Q: The site on ribosomal silencing factor RsfS, from Bacteroidota, poses a mixed chemical problem: greasy and aromatic side chains lie across strands, helices and loops, with charged groups close beside them. How does a nanobody cover the first kind while accommodating the second?

The target sequence: MVLKKAEQQERLLQVVVLAMQAKKARKVTLLDLRNVEKAVCDYFVICHADSAPHIRSIAEEVEERVGTAVGEWPMRISGKENALWIVIDYFTVVVHVFSTAMREFYDLDSLWADAKRTEFPDED

The starting nanobody: QVQLQESGGGLVQPGGSLRLSCAASGFTFSDYHMYWVRQAPGEGREWVSVISGNGNKTYYADSVKGRFTIARDNVKNTLYLLMDSLKSDDTAVYYCAAHHPKEPPEEEDMHWGQGTQVTVSS

The two are predicted to dock like this:
């Protein structure tokens, strides 16, 4: 049972990254927060794009693929209306789809500098 | 208990200026990013501007860049929005909101004020 939970989380992370890449998200970054003091979840998965339609399409792809491939549904989604910063909360994994400007403003990479960081290449 | 109270709204002619204030209490003000969000009748919410807890970073929606200035006074626990060159499209209820940057940014988890009406009409 413990191995199935860990395997499920790893699969969720993989599917999120693949969904982001499939929609040409920029600077896909995984932050591992498990060893960070006062962390609110286990992982952040972060990316950005330059337009509201693009930001929404990334978020929709993540939802669709995670639902169909992993069988997970978000506890909460916020930010779709303005699409400046969309958050998809899967409890232990939180997905962030930013506009470029809002990513720079919030700078989660620096705010959580103690996290282990994995960067994924952009897709053309 | 967390409280945010906006003031300074009113009726103003196009091209005019207003200063909105938001008095904050019940939390450590400097730890929170502070927002101005507006909602015109029949419209969705628009994020107008945000300022970081220490005041070092700001962001403005394209619709207000160059005309609006966000500021905060962490000694007085007060957030401001200086609005210049007002247009009829700026007519809305303006809300201040607070968000702790280490928490997921859920609208239900942000602290909201009651709003102040700004009406730009000749």
């Amino acid at each position: 049972m413990v191995l199935k939970k860990a395997e499920q989380q790893e699969r969720l992370l993989q599917v999120v990254v693949l969904a982001m890449q499939a929609k040409k998200a920029r600077k896909v970054t995984l932050l591992d927060l498990r060893n960070v003091e006062k962390a609110v979840c286990d992982y952040f998965v972060i990316c950005h794009a330059d337009s509201a339609p693009h930001i929404r399409s990334i978020a929709e792809e993540v939802e669709e693929r995670v639902g169909t491939a992993v069988g997970e549904w978000p506890m909460r989604i916020s930010g779709k209306e303005n699409a400046l910063w969309i958050v998809i909360d899967y409890f232990t994994v939180v997905v962030h789809v930013f506009s470029t400007a809002m990513r720079e403003f919030y700078d989660l990479d620096s705010l959580w500098a103690d996290a282990k960081r994995t960067e994924f290449p952009d897709e053309d | 208990q967390v409280q945010l109270q906006e003031s300074g709204g009113g009726l103003v002619q196009p091209g005019g200026s207003l200063r909105l204030s938001c008095a904050a209490s019940g939390f450590t003000f400097s730890d929170y990013h502070m927002y101005w969000v507006r909602q015109a009748p029949g419209e969705g919410r628009e994020w107008v501007s945000v300022i970081s807890g220490n005041g070092n970073k700001t962001y403005y929606a394209d619709s207000v860049k160059g005309r609006f200035t966000i500021a905060r006074d962490n000694v007085k626990n007060t957030l401001y929005l200086l609005m210049d060159s007002l247009k009829s499209d700026d007519t809305a209820v303006y809300y201040c909101a607070a968000h702790h940057p280490k928490e997921p940014p859920e609208e239900e988890d942000m602290h909201w004020g009651q709003g102040t009406q700004v009406t730009v009409s000749s």

A: All the structures and binding changes here are computed, not measured. Numbering runs sequentially along each chain, with no antibody scheme. In the starting model, the binder's CDR1 and CDR2 loops gather around the target's helical F105 and Y106, while CDR3 stretches from the target's L111 and W112 across its strands to R76.

Q: Does the E106F variant of the binder outperform the starting design?

A: Yes, it is predicted to outperform it, and becomes the running best. In CDR3, E106 lies against the target's R76 but also near the like charge of D89. Phenylalanine rests on both, and on the target's I77, S78 and V87. The gain probably comes from removing repulsion and covering more of the strands. Elsewhere, binder E108 gains a salt bridge to target R76.

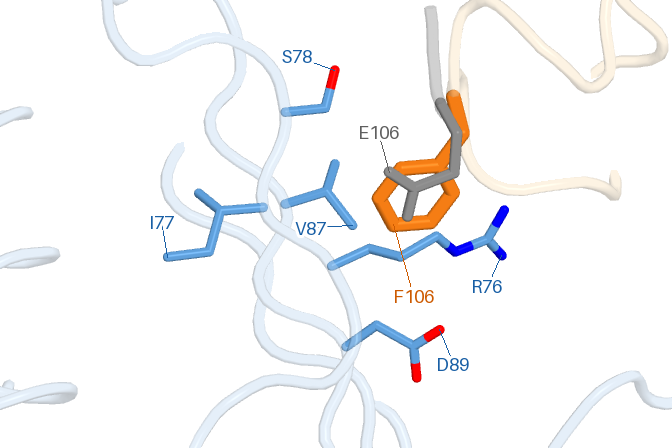
E106F, with the old side chain gray, the new one orange, and target residues R76, I77, S78, V87 and D89 blue. Dashes in these pictures mark polar contacts in a single prediction; the text counts only contacts that most of the models share.

Q: Does K102Y, also in CDR3, compromise recognition of the target?

A: No, predicted recognition is essentially unaffected, and the swap is not kept. Lysine and tyrosine both lean on the target's loop residues L111 and W112. Tyrosine also reaches target K38, to no evident benefit.

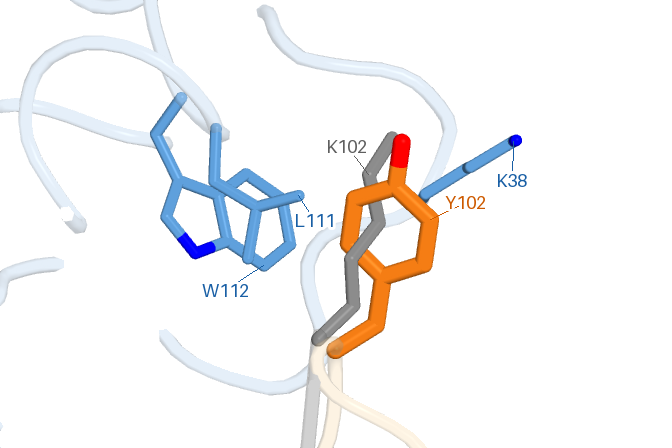
K102Y beside the target's K38, L111 and W112.

Q: True or false: relative to the running best, Y59N with F106V would favor binding.

A: False; the pair is predicted to disfavor binding strongly, and is dropped. Beforehand, Y59 in CDR2 touches the target's L84, A101 and M102, while F106 covers the strand patch. Afterward, the nanobody cannot be placed reliably, so there are no new contacts to interpret. Losing two aromatic surfaces is a plausible cause, but the blame cannot be divided.

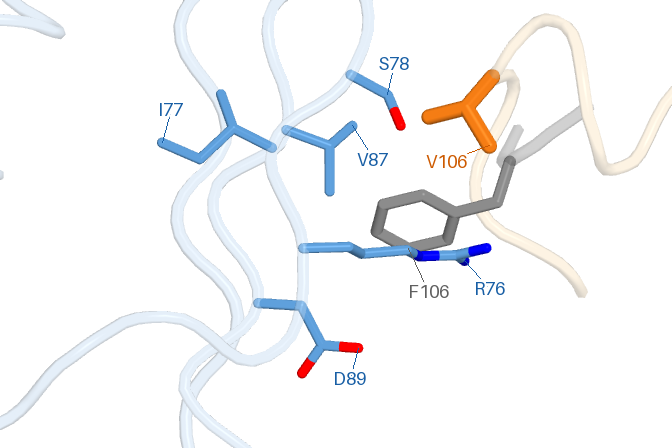
F106V with target residues R76, I77, S78, V87 and D89.

Q: Should H99K together with K102Y be considered a downgrade from the running best?

A: Yes, a predicted downgrade, so neither is kept. H99 in CDR3 contacts the target's W85 and Y106, whereas lysine finds no lasting partner. Binder Y102 still meets target L111 and W112. Since K102Y alone is neutral, the likely cost is removing the histidine ring from its aromatic neighbors.

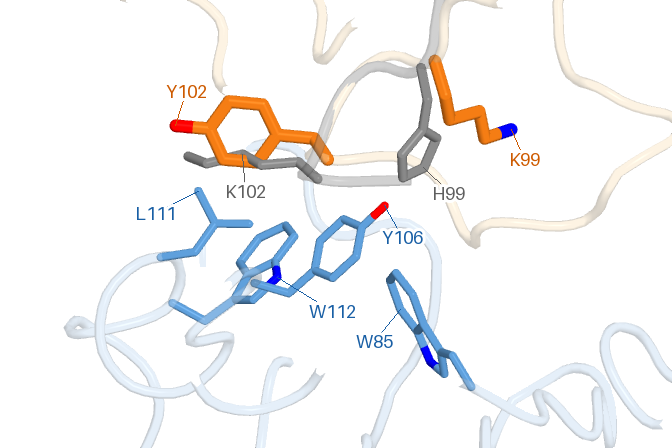
H99K and K102Y near the target's W85, Y106, L111 and W112.

Q: True or false: K102Y with P104L strengthens binding.

A: True, predicted binding improves, and both swaps enter the running best. P104 in CDR3 only grazes the target's V40 and V87, while leucine settles against F44 and V94 in the target's strands. Binder position 102 keeps the same partners. Given the neutral result for K102Y alone, the leucine probably supplies the gain by reaching hydrophobic surface that proline misses.

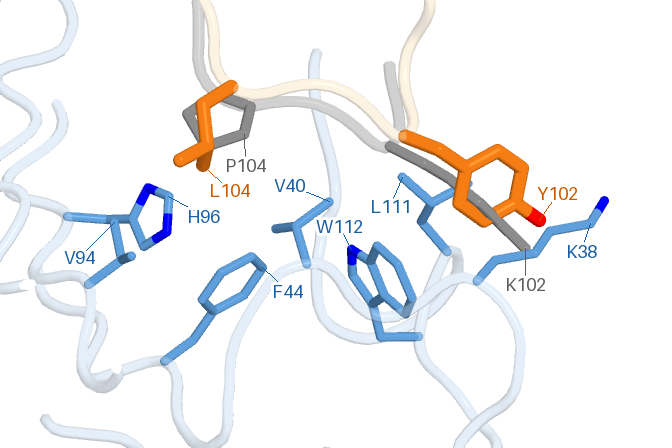
K102Y and P104L among target residues including F44, V94, L111 and W112.

Q: Does the F106N variant outperform this running best?

A: No, it is predicted to underperform by a wide margin, so F106 stays. Asparagine still touches the target's R76 and makes a hydrogen bond to S78, but gives up I77 and V87. A small polar group apparently cannot replace the ring's broad coverage.

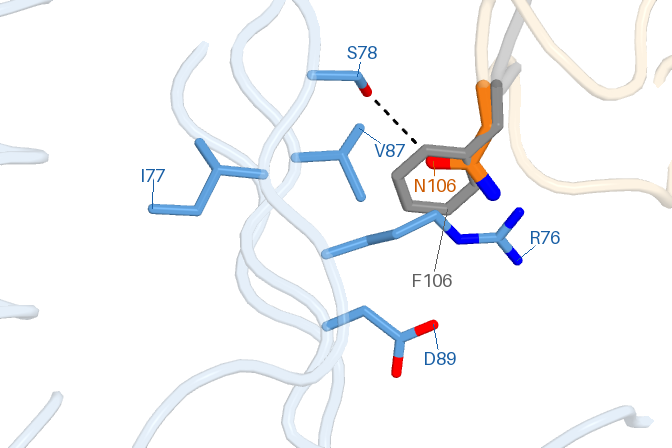
F106N against the target's R76, I77, S78, V87 and D89.

Q: Does the reversal Y102K compromise recognition?

A: No, modelled recognition is about the same, and Y102 remains. Either side chain lies on the target's L111 and W112, so lysine's long carbon stem may serve as well as a ring. This also supports crediting L104 for the earlier gain.

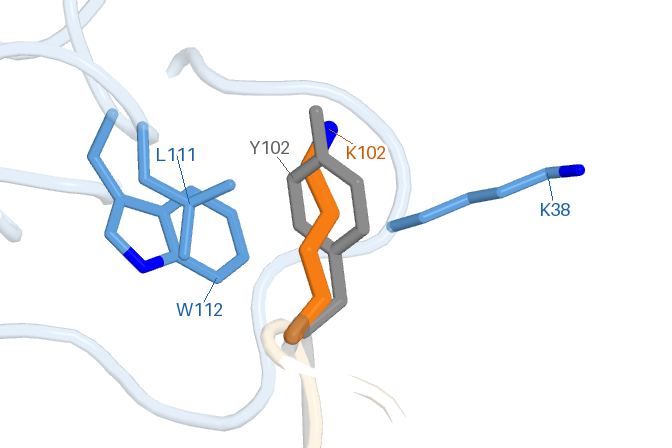
Y102K with target residues K38, L111 and W112.

Q: True or false: relative to the running best, L104I would favor binding.

A: False; it is expected to disfavor binding, and leucine is retained. Isoleucine keeps the target's V94 but trades F44 for V40 and V87. The two side chains are equally large and similarly greasy, which points to shape: branching next to the backbone may fit this spot less well.

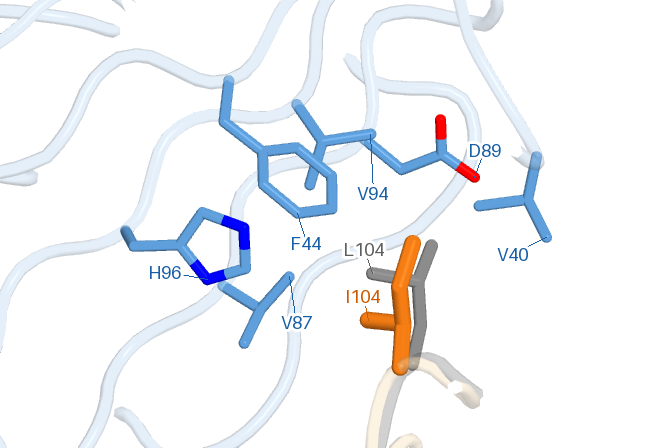
L104I amid target residues including V40, F44, V87 and V94.

Q: Would Y102R combined with L104I count as a downgrade?

A: Yes, a computed downgrade, and the pair is set aside. Arginine preserves the contacts with target L111 and W112 and adds a hydrogen bond to the L111 backbone. Isoleucine again exchanges target F44 for V40 and V87. Because L104I also loses alone, it is the likelier cause, and arginine does not rescue it.

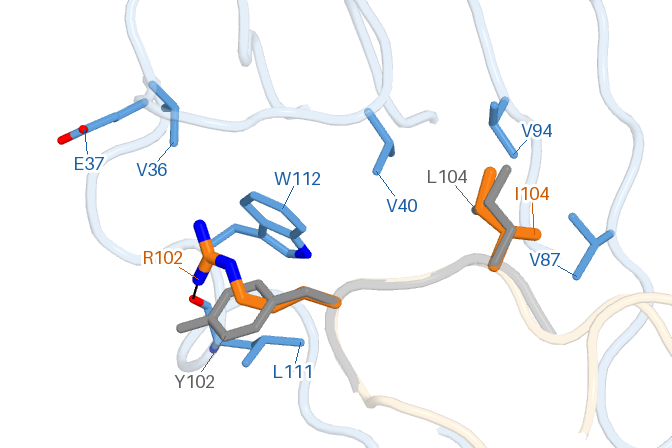
Y102R and L104I near target residues including V40, V87, V94, L111 and W112.

Q: True or false: H33F, in CDR1, strengthens binding.

A: True, binding is predicted to improve, and F33 joins the running best. Both rings sit against the target's F105 and Y106, and a few contacts elsewhere drop away, so the contacts alone do not explain the gain. A less polar ring may simply suit those aromatic neighbors better.

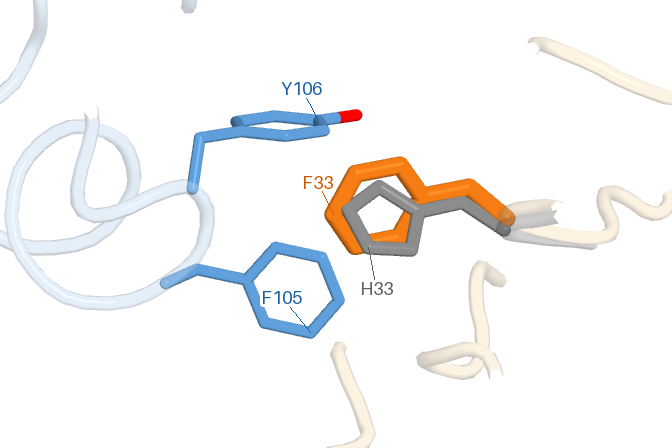
H33F beside the target's F105 and Y106.

Q: With F33 in place, does F106N outperform the running best?

A: No, it again falls far behind in the prediction and is discarded. Phenylalanine spans the target's R76, I77, S78, V87 and D89, while asparagine holds only R76. The improved CDR1 does not appear to make this patch dispensable.

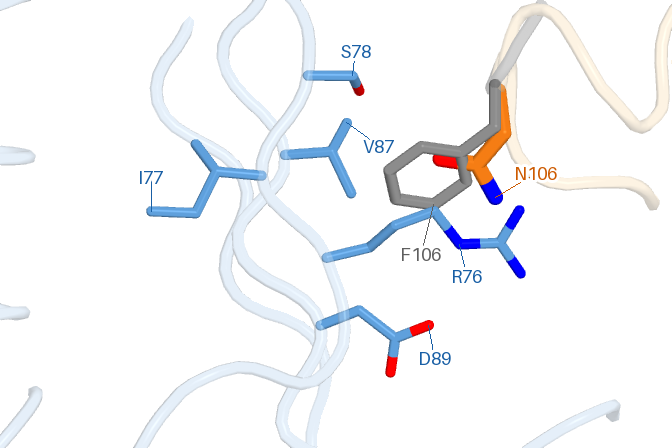
F106N and the target's R76, I77, S78, V87 and D89.

Q: Does P105F, in CDR3, compromise recognition?

A: Yes, predicted recognition is severely compromised, so proline stays. Both residues make a backbone hydrogen bond to the target's S78 and touch W85, but phenylalanine loses V87. That seems a small change for so large a drop. Proline may also hold the loop in a shape that positions the binder's L104 and F106.

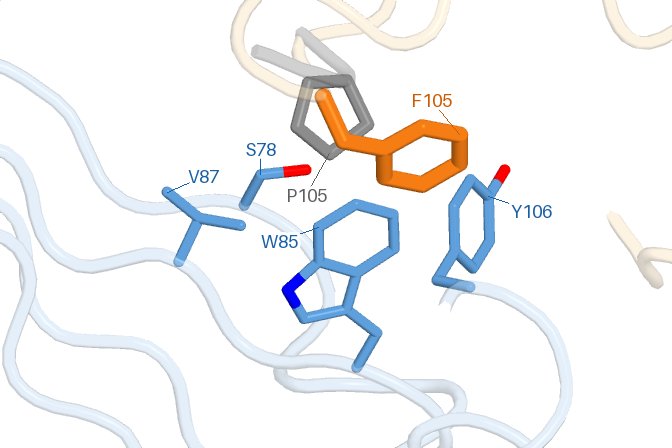
P105F with target residues S78, W85, V87 and Y106.

Q: True or false: L104I would favor binding now that the running best carries F33.

A: False; here it is predicted to disfavor binding heavily, and is rejected. Isoleucine keeps the target's F44 and V94 this time and adds V40 and V87, so losing F44 cannot be the general explanation. Meanwhile, binder H99, P105 and F106 lose touch with target W85, V87 and I77, respectively. Every step with isoleucine loosens some other CDR3 contact, suggesting that its shape disturbs how the loop sits.

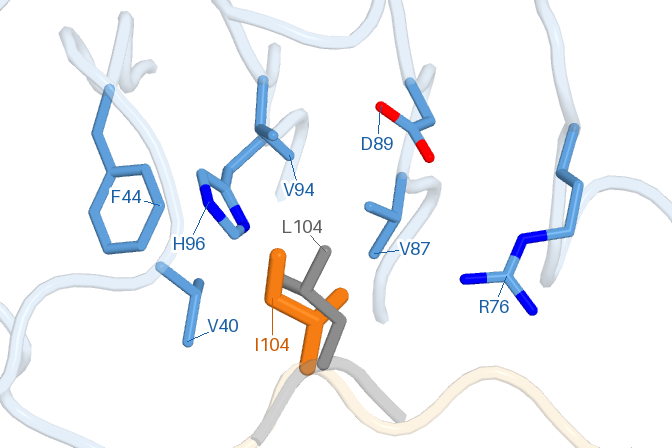
L104I surrounded by target residues including V40, F44, V87 and V94.

Q: Should S52D with Y59Q, both in CDR2, be considered a downgrade?

A: No, essentially a lateral move in the prediction, and the running best is unchanged. Aspartate makes fuller contact with the target's F105, which serine only brushes. Glutamine keeps tyrosine's contacts with target M102 and F105. These positions may be tolerant, although opposing effects could also cancel.

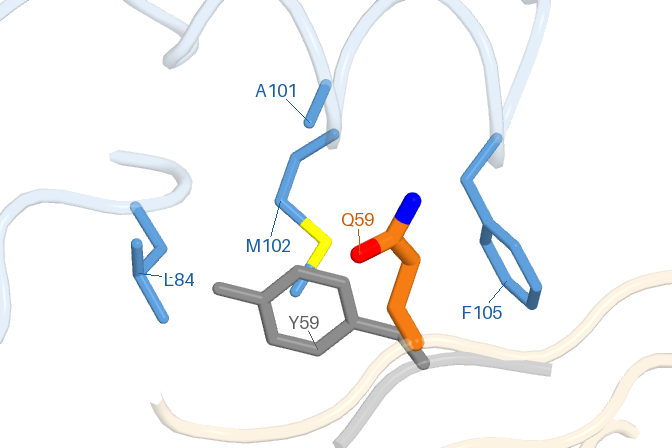
Y59Q near the target's L84, A101, M102 and F105.

Q: True or false: Y102Q strengthens binding.

A: False; computed binding gets weaker, and tyrosine is kept. Tyrosine touches the target's K38, L111 and W112, but glutamine reaches only W112, and binder P101 also slips off L111. Uncovering that leucine is a plausible cost, since lysine covers it and performs like tyrosine.

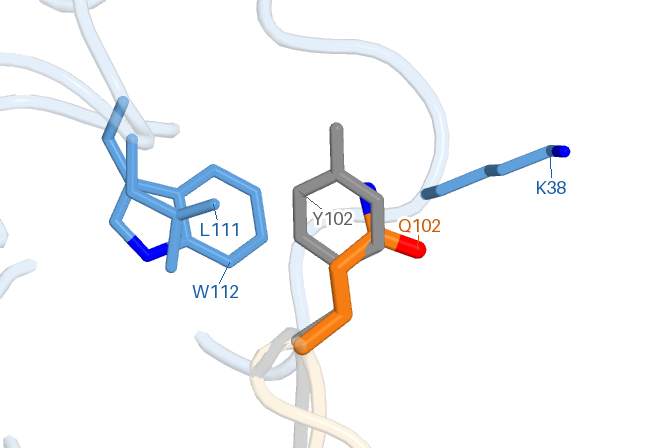
Y102Q alongside target residues K38, L111 and W112.

Q: Does the variant with Y102W and F106L outperform the running best?

A: No, it is predicted to underperform badly, and neither swap carries forward. Tryptophan keeps the target's K38 and W112 but misses L111. Leucine keeps target R76 and V87 but misses I77, S78 and D89. Both losses resemble those in other unfavorable steps, though neither swap is tested alone.

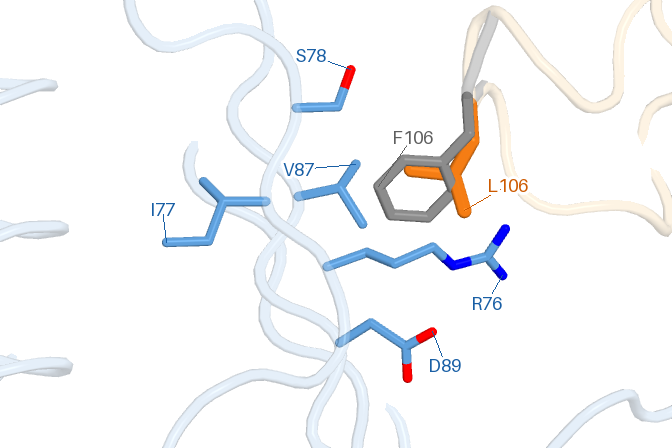
F106L facing the target's R76, I77, S78, V87 and D89.

Q: Does Y102V compromise recognition?

A: Yes, modelled recognition suffers, so Y102 remains. Like glutamine, valine holds the target's W112 while losing K38 and L111, and binder P101 again parts from L111. Being hydrophobic seems insufficient here without the reach to cover both L111 and W112.

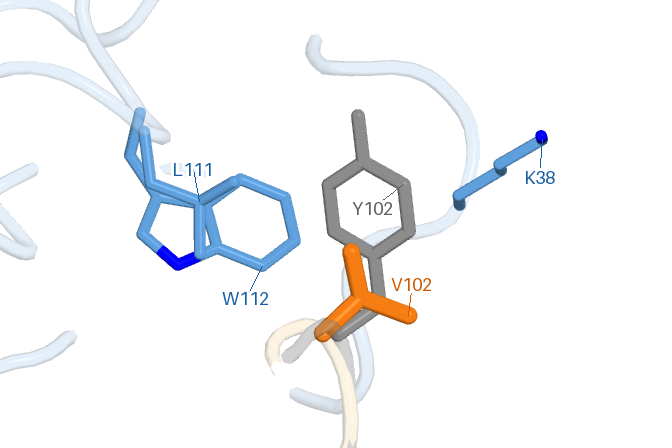
Y102V next to the target's K38, L111 and W112.

Q: True or false: relative to the running best, E108D would favor binding.

A: False; predicted binding is about the same, and E108 stays. This CDR3 glutamate forms a salt bridge with the target's R76, whereas the shorter aspartate has no consistent contact. The bridge may add little because binder D109 also pairs with R76.

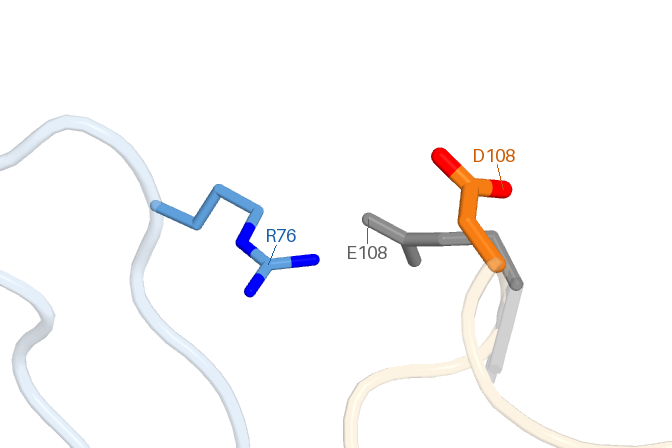
E108D with the target's R76.

Q: Which design comes out best overall?

A: The one carrying H33F, K102Y, P104L and E106F. It is predicted to bind far better than the start, with a confidently modelled interface.

Its sequence: QVQLQESGGGLVQPGGSLRLSCAASGFTFSDYFMYWVRQAPGEGREWVSVISGNGNKTYYADSVKGRFTIARDNVKNTLYLLMDSLKSDDTAVYYCAAHHPYELPFEEDMHWGQGTQVTVSS

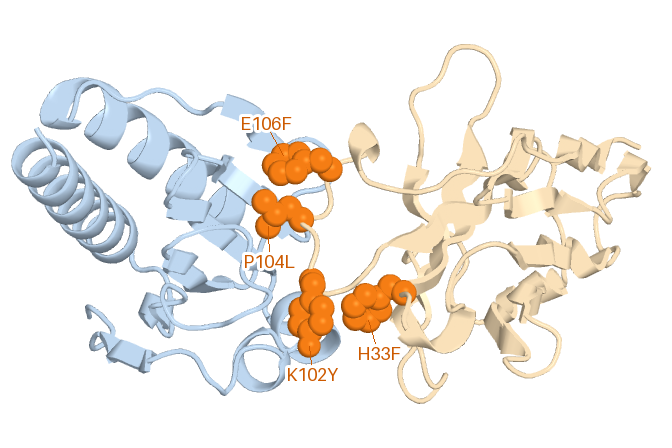
The whole final complex, with the target pale blue, the binder pale orange, and side chains that differ from the start as orange spheres.

Q: What does this target want from a binder?

A: The predictions favor a closely fitted hydrophobic stretch of CDR3 across the target's strands: leucine at binder position 104 against F44 and V94, proline at 105 against W85 and V87, and phenylalanine at 106 over the patch running from R76 to D89. They also favor phenylalanine at binder position 33 against the target's F105 and Y106, and probably histidine at 99 beside target W85. At binder position 102, tyrosine and lysine serve alike, each covering target L111 and W112. There seems to be more freedom at binder position 108, and perhaps at 52 and 59.

On the binder, the predictions argue against an acid or a small polar residue at 106, isoleucine at 104, phenylalanine at 105, glutamine or valine at 102, and probably lysine at 99. Across these steps, they reward well-shaped nonpolar coverage more than an extra hydrogen bond or salt bridge.